# Nanobody variants against a Bacteroidota hemoglobin

The target is hemoglobin from Bacteroidota, possibly a single domain of it: MEEIMKVLNYQPADVLDRYIDHPVSGMNQFFVDHPLHKSRAKLWELFQGWMHLASEPPDGEEMKDMLFFYNRLIEMMNLCYVLTQKNKKV

The starting binder is this nanobody, numbered sequentially along its chain: EVQLLESGGGEVQPGGSLRLSCAASGFTVSDYVMSWYRQAPGKQREWVSVIYPDGNTIYAESVKGRFTISRDNAKNTLYLQMSSLRAEDTAVYYCARLEPDELGIASLSWGQGTLVTVKP

In silico complex, binder last:
Amino acid sequence: MEEIMKVLNYQPADVLDRYIDHPVSGMNQFFVDHPLHKSRAKLWELFQGWMHLASEPPDGEEMKDMLFFYNRLIEMMNLCYVLTQKNKKV
Amino acid sequence: EVQLLESGGGEVQPGGSLRLSCAASGFTVSDYVMSWYRQAPGKQREWVSVIYPDGNTIYAESVKGRFTISRDNAKNTLYLQMSSLRAEDTAVYYCARLEPDELGIASLSWGQGTLVTVKP
């Protein structure tokens, strides 16, 4: 436990450190690596995979909570993409 | 092509029973969150019941103990068994699938509906 927490605390946040002063550039790099439509499809796949848990299926309250979180994450991703397009220099 | 086709509606006396069916095509029913909604004349569409991919079911308080949602995976069909029907259950009943929209937001897509009329 303690060593796992030390690893999590001491892990270099290379992505965060590179972009802490230029966060929109980090968002833009994410969408270069993971185009928006593909990212949304992958999030749906992960959500479906979670719904099909093999050994501990979620109950109705867990399902509602995860659905709400999934939709909020999609909304945030869409907004991040819009932000990168509005600040894009061409 | 995804389609949801409801059937089984009709007229029934108070205290009676009906079973609604929703034949699905273009997808596997057991892979999705599937639900029943209903809309009485002049009212908002309201949730009735949901079945999750793992088989867990939840019901609106107004129908608990009277309605049962189920599915037949071999027939790819969703069901709503309704019993002890009351006049306030009169509505158009809709089958719905939770799916991502064009922006990736999970939302409901509907069938055409089937009318249930409980005579006063």

All structures here are computer models, and every binding outcome is a prediction drawn from them rather than a measurement.

1. The first variant changes the binder's Y to H at position 32, L to N at 98, E to M at 99 and A to T at 106. The way I see it, this is a loss for predicted binding, and the start remains the running best. There, binder Y32 rests on target W44, L98 on target L67 and A106 on target Y70, while E99 only grazes W44. The variant cannot be placed reliably, so I can only suspect that polar replacements suit this greasy patch poorly.

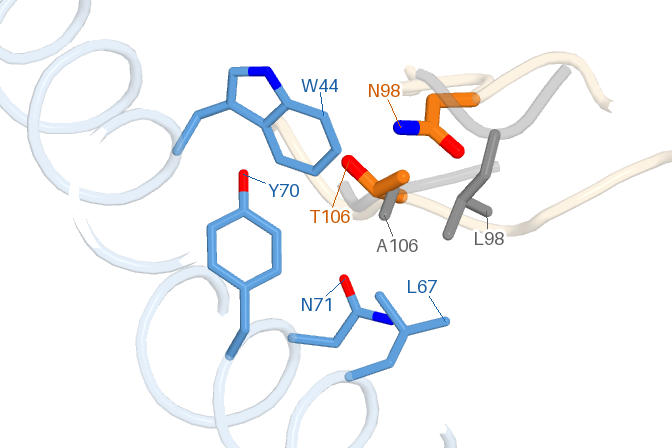
A to T at 106 and L to N at 98 near target W44, L67, Y70 and N71, with old side chains gray, new ones orange and target residues blue. The close-ups each come from a single predicted structure, whose polar contacts are dashed; the text goes by what most predictions agree on, which may be fewer bonds.

2. Next come D to S at position 54, N to G at 56, P to L at 100 and L to Y at 103. Of the running best and this variant, the better predicted binder is the running best. Before the change, binder D54 lies against target P57, P100 sits on target W44, and the backbone of L103 hydrogen-bonds to target R40 and N78. No trustworthy complex emerges afterward. Removing a proline and adding a glycine might loosen the binding loops.

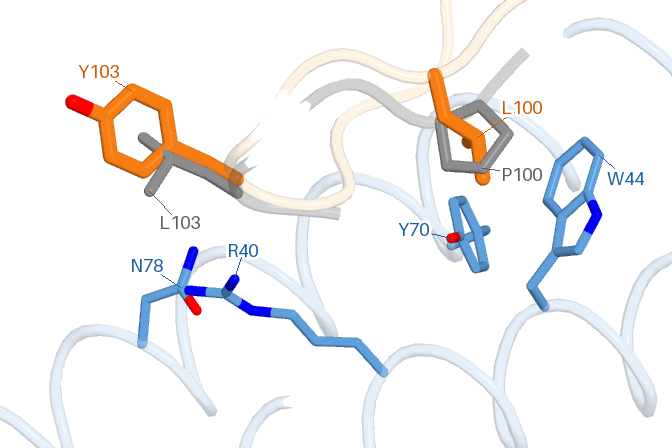
L to Y at 103 and P to L at 100, with target R40, W44, Y70 and N78.

3. With E to W at position 102 and G to W at 104 applied, modeled binding is reduced. Both sit in CDR3, the binder's third binding loop, where E102 brushes target R40 and the backbone of G104 hydrogen-bonds to target Y70. The variant's placement is uncertain. Glycine allows backbone shapes that other residues resist, and bulky tryptophans may distort this stretch.

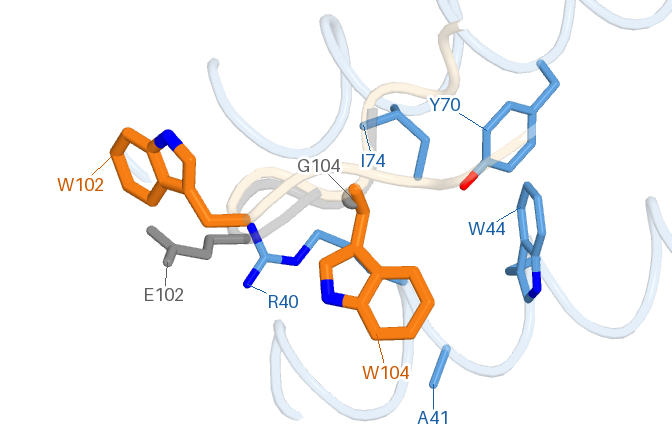
G to W at 104 and E to W at 102, with target R40, A41, W44, Y70 and I74.

4. Y to F at position 52 and P to S at 53 vs. the running best: stronger, by prediction. In CDR2, binder Y52 leans on target M63, whereas F52 lies against target Q48, M51 and H52. S53 gives up the proline's contact with target M51, but binder I58 now reaches that methionine, and binder W47 meets target P58 and M63. Shedding a hydroxyl and a rigid proline may let this face settle differently, though I cannot separate the two. Both mutations carry forward.

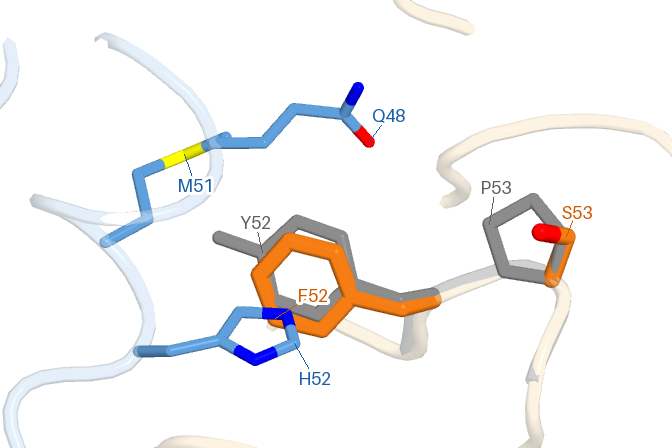
Y to F at 52 and P to S at 53 near target Q48, M51 and H52, with the old binder laid onto the new pose.

5. This variant takes P to V at position 100 and G to D at 104. I read the prediction as a large loss for binding. In the running best, P100 presses on target W44 and the G104 backbone bonds to target Y70, but the variant finds no convincing fit. Proline and glycine both have unusual backbone preferences, so replacing them together could undo the shape of CDR3.

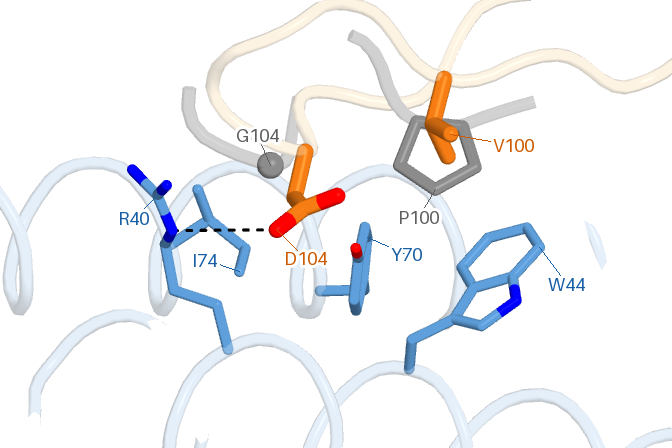
G to D at 104 and P to V at 100, with target R40, W44, Y70 and I74.

6. Here the mutations are D to T at position 54, L to H at 98, P to D at 100 and I to T at 105. Between this variant and the running best, the prediction favors the running best by far. Binder L98 and P100 normally cover target W44, with L98 also on target L67 and I105 on target I74 and E75. The new contacts cannot be read with confidence, but polar or charged groups are probably poor substitutes for that nonpolar cover.

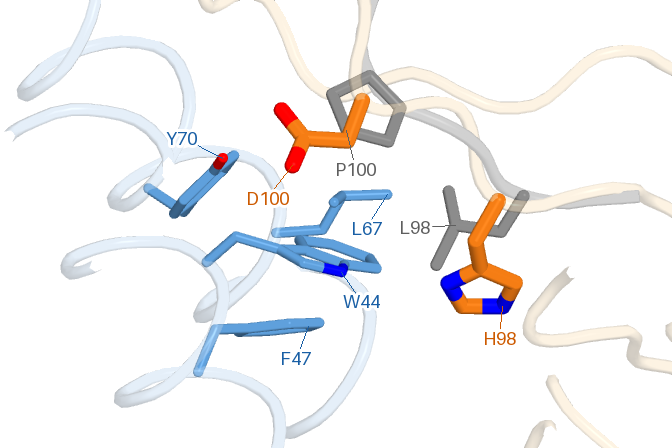
L to H at 98 and P to D at 100, with target W44, F47, L67 and Y70.

7. With I to R at position 58 and P to L at 100, binding is expected to weaken. The running best has I58 against target M51 and P100 against target W44, and the variant has no dependable docking position. A charge beside the methionine could be costly, as could losing the proline's stiffness.

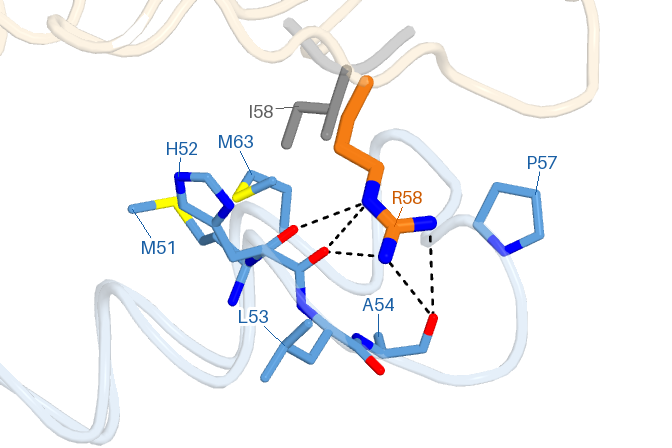
I to R at 58, with target M51, H52, L53, A54, P57 and M63.

8. P to Q at position 100, L to F at 103, G to L at 104 and I to L at 105 vs. the running best: much weaker in the prediction. The original residues run from target W44 to I74 and E75, making backbone hydrogen bonds to target R40, N78 and Y70 along the way. The variant yields no credible arrangement. It remains largely hydrophobic here, which suggests that the loop needs a particular shape as well as greasy side chains.

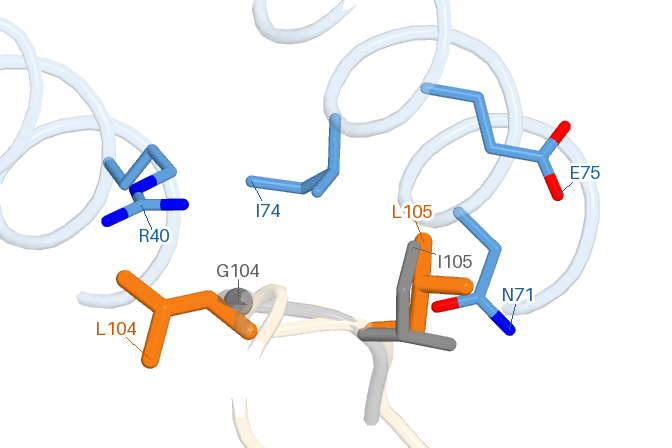
I to L at 105 and G to L at 104, with target R40, N71, I74 and E75.

9. Now the binder gets V to I at position 33, I to K at 58, E to S at 99 and L to Y at 108. As I see it, the set is a gain for predicted binding. Where V33 only skims target W44 and Q48, the longer I33 nestles against both and against M51. K58 trades contact with target M51 for packing on H52 and hydrogen bonds to the target backbone at H52 and A54. Binder N56 also bonds to target H52, and A106 reaches target W44, although W47 leaves target M63. S99 and Y108 make little or no contact. Fuller packing and new hydrogen bonds are both plausible causes, and all four mutations join the running best.

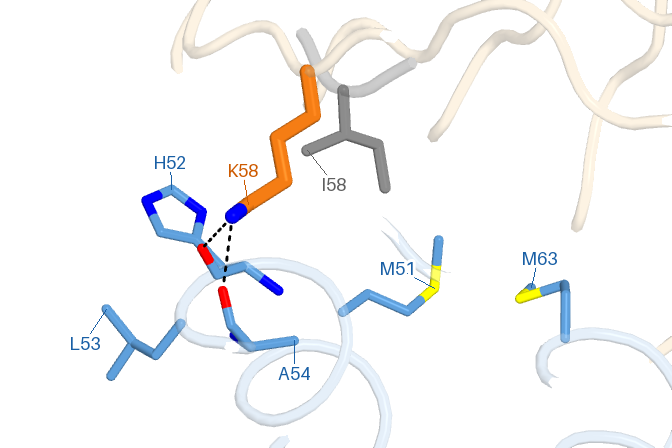
I to K at 58, with target M51, H52, L53, A54 and M63.

10. The next pair is L to M at position 98 and E to W at 102. Of the two designs, the running best is expected to bind better. M98 keeps the leucine's contacts with target W44 and L67 but swaps M51 for F47, and binder I33 loses target M51 too. W102, like the glutamate, hardly reaches target R40. Thinner packing around M51 may be the cost.

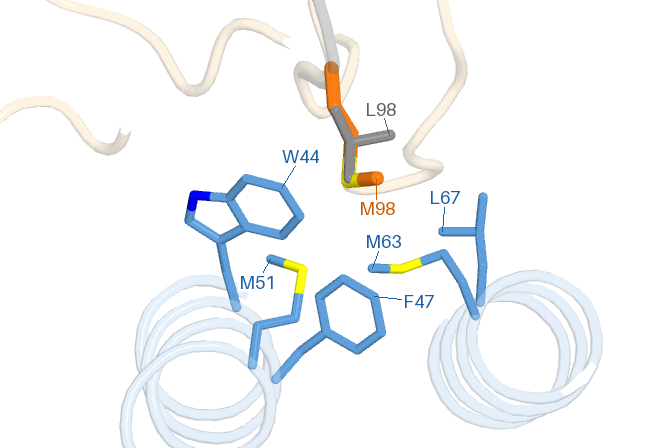
L to M at 98, with target W44, F47, M51, M63 and L67.

11. With K to G at position 58 and L to W at 103 in place, predicted binding drops. Glycine cannot make the lysine's bonds to the backbone of target H52 and A54, and merely brushes target P57. Binder N56 lets go of target H52 as well. W103 keeps the backbone bond to target N78 and adds one to R40, so I suspect the loosened hold around H52.

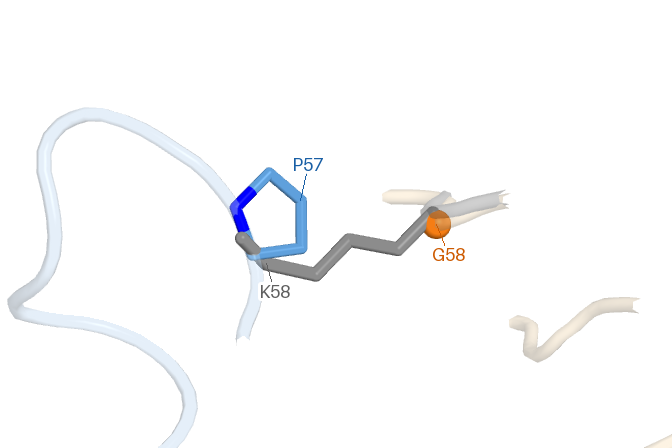
K to G at 58 near target P57, with the old binder laid onto the new pose.

12. P to L at position 100 and L to V at 103 vs. the running best: weaker, as computed. The local contacts do not explain it, since L100 touches target Y70 as well as W44, and the V103 backbone bonds to target R40 as well as N78. Farther off, however, binder N56 and K58 lose their hydrogen bonds to target H52, and W47 slides from target P57 to D59 and G60. A change in CDR3 may be shifting the whole binder.

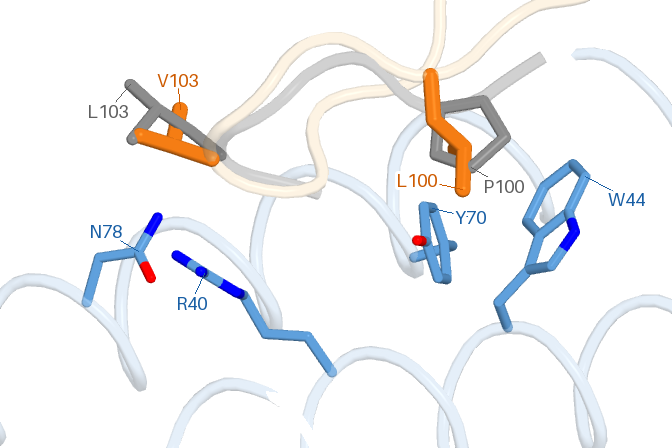
L to V at 103 and P to L at 100, with target R40, W44, Y70 and N78.

13. This variant combines K to R at position 58, P to L at 100, L to D at 103 and Y to L at 108. To my eye, it is a heavy loss for modeled binding. R58 retains the bond to the backbone of target H52 but loses the packing there and the bond to A54. L100 still meets target W44, and the D103 backbone bonds to target R40 and N78. Elsewhere, binder I33 leaves target M51, W47 leaves target P57 and N56 loses its bond to target H52, so the damage seems spread across the interface.

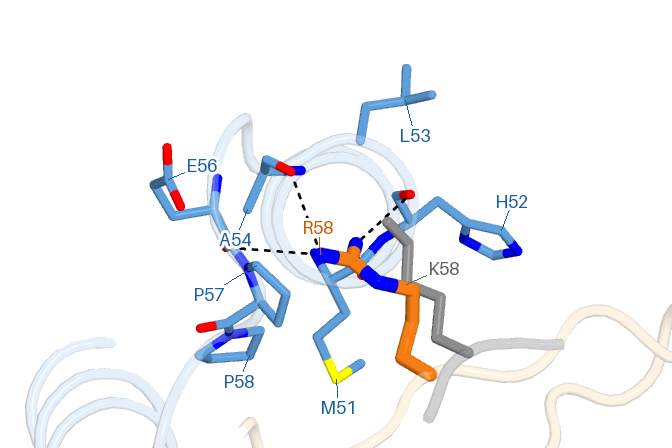
K to R at 58, with target residues including M51, H52, A54 and P57.

14. Consider L to H at position 98 with L to P at 103. Of this variant and the running best, the far better predicted binder is the running best. Its L98 sits among target W44, M51 and L67, and its L103 backbone bonds to target N78. Modeling gives the variant no clear position. Histidine may be too polar for that cluster, and proline, which restricts the backbone and lacks an amide hydrogen, may disturb the loop's bonding.

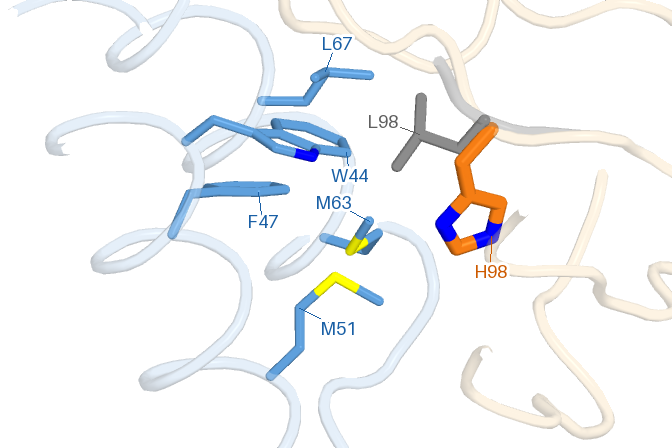
L to H at 98 near target W44, F47, M51, M63 and L67, with the variant laid onto the earlier design's pose.

15. With D to L at position 54 and G to Y at 104 applied, computed binding is reduced. L54 loses the aspartate's faint touch on target H52. Y104 preserves the backbone bond to target Y70 and adds packing against R40, A41, W44 and I74, so the contacts alone do not account for the result. Perhaps the loop is strained without glycine, or the leucine is left exposed to water.

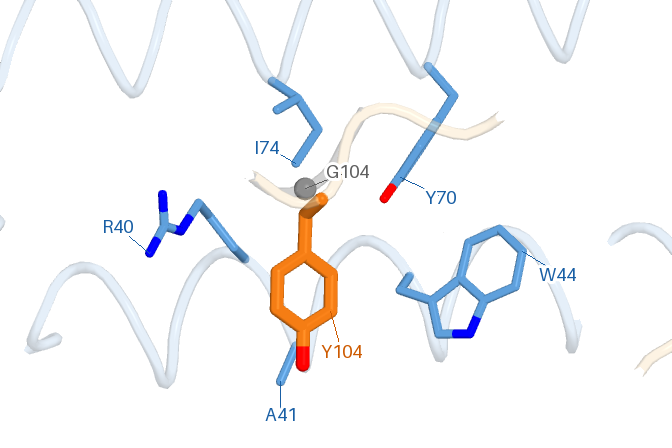
G to Y at 104, with target R40, A41, W44, Y70 and I74.

16. L to Y at position 103 and Y to F at 108 vs. the running best: about equivalent in predicted binding, so neither is kept. Y103 holds the backbone bond to target N78 and adds one to R40, while F108 skims target M63 and L67 just as the tyrosine does. Position 103 works through its backbone and 108 sits at the fringe, which may explain the tolerance.

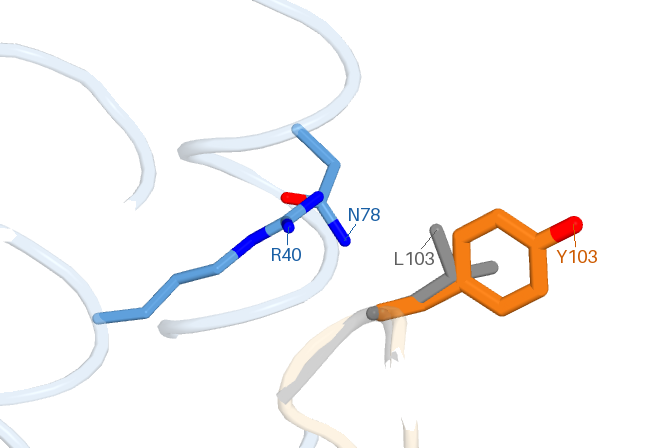
L to Y at 103, with target R40 and N78.

17. This variant makes K to I at position 58, restoring the starting residue, and S to G at 99. The way I read the prediction, the pair is a gain for binding. I58 only grazes target H52 and P58, giving up the lysine's hydrogen bonds, and binder N56 loses its bond to H52. In exchange, binder S53 bonds to target Q48 through both backbone and side chain, and W47 gains a backbone bond to target D59. G99 lightly touches target W44, where serine has no steady contact. The binder may be settling into a better seat, though neither mutation can claim that alone. Both are kept.

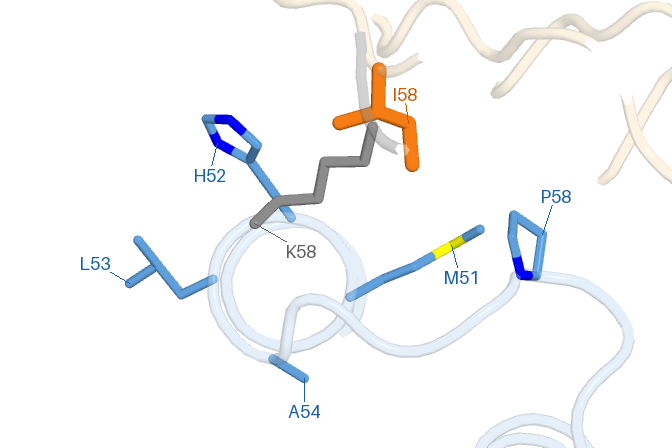
K to I at 58, with target M51, H52, L53, A54 and P58.

The best design overall is variant 17: EVQLLESGGGEVQPGGSLRLSCAASGFTVSDYIMSWYRQAPGKQREWVSVIFSDGNTIYAESVKGRFTISRDNAKNTLYLQMSSLRAEDTAVYYCARLGPDELGIASYSWGQGTLVTVKP

It differs from the start by V to I at position 33, Y to F at 52, P to S at 53, E to G at 99 and L to Y at 108. It is predicted to bind far better than the start, with moderate confidence in the modeled interface.

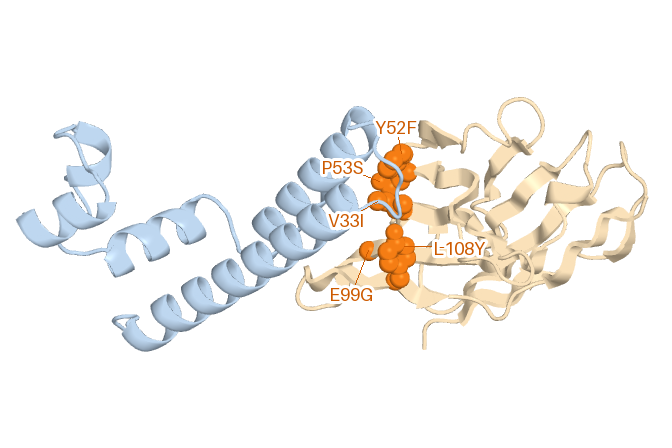
The whole final complex, with the target pale blue, the binder pale orange and the side chains that differ from the start as orange spheres.

So what does this target want? The predictions favor close nonpolar cover for its helical surface around W44, M51, L67, Y70 and I74. The binder supplies that with aliphatic I33, L98 and I105, compact P100 and small A106. Toward the target's loop, they favor aromatic F52 against target M51 and H52, small polar S53 bonding to target Q48, and framework W47 across target P57, P58 and D59. Both isoleucine and lysine at binder position 58 appear in improved designs.

The predictions also favor preserving the shape of CDR3, whose backbone at 103, 104 and 106 bonds to target R40, N78, Y70 and N71. There is some room for other side chains at binder positions 103 and 108. By contrast, every variant that replaces L98, P100 or G104 fares worse, although always alongside other mutations. The safer course is to keep those residues, avoid polar or charged substitutes over the hydrophobic patch, and resist adding bulk just to make more contacts.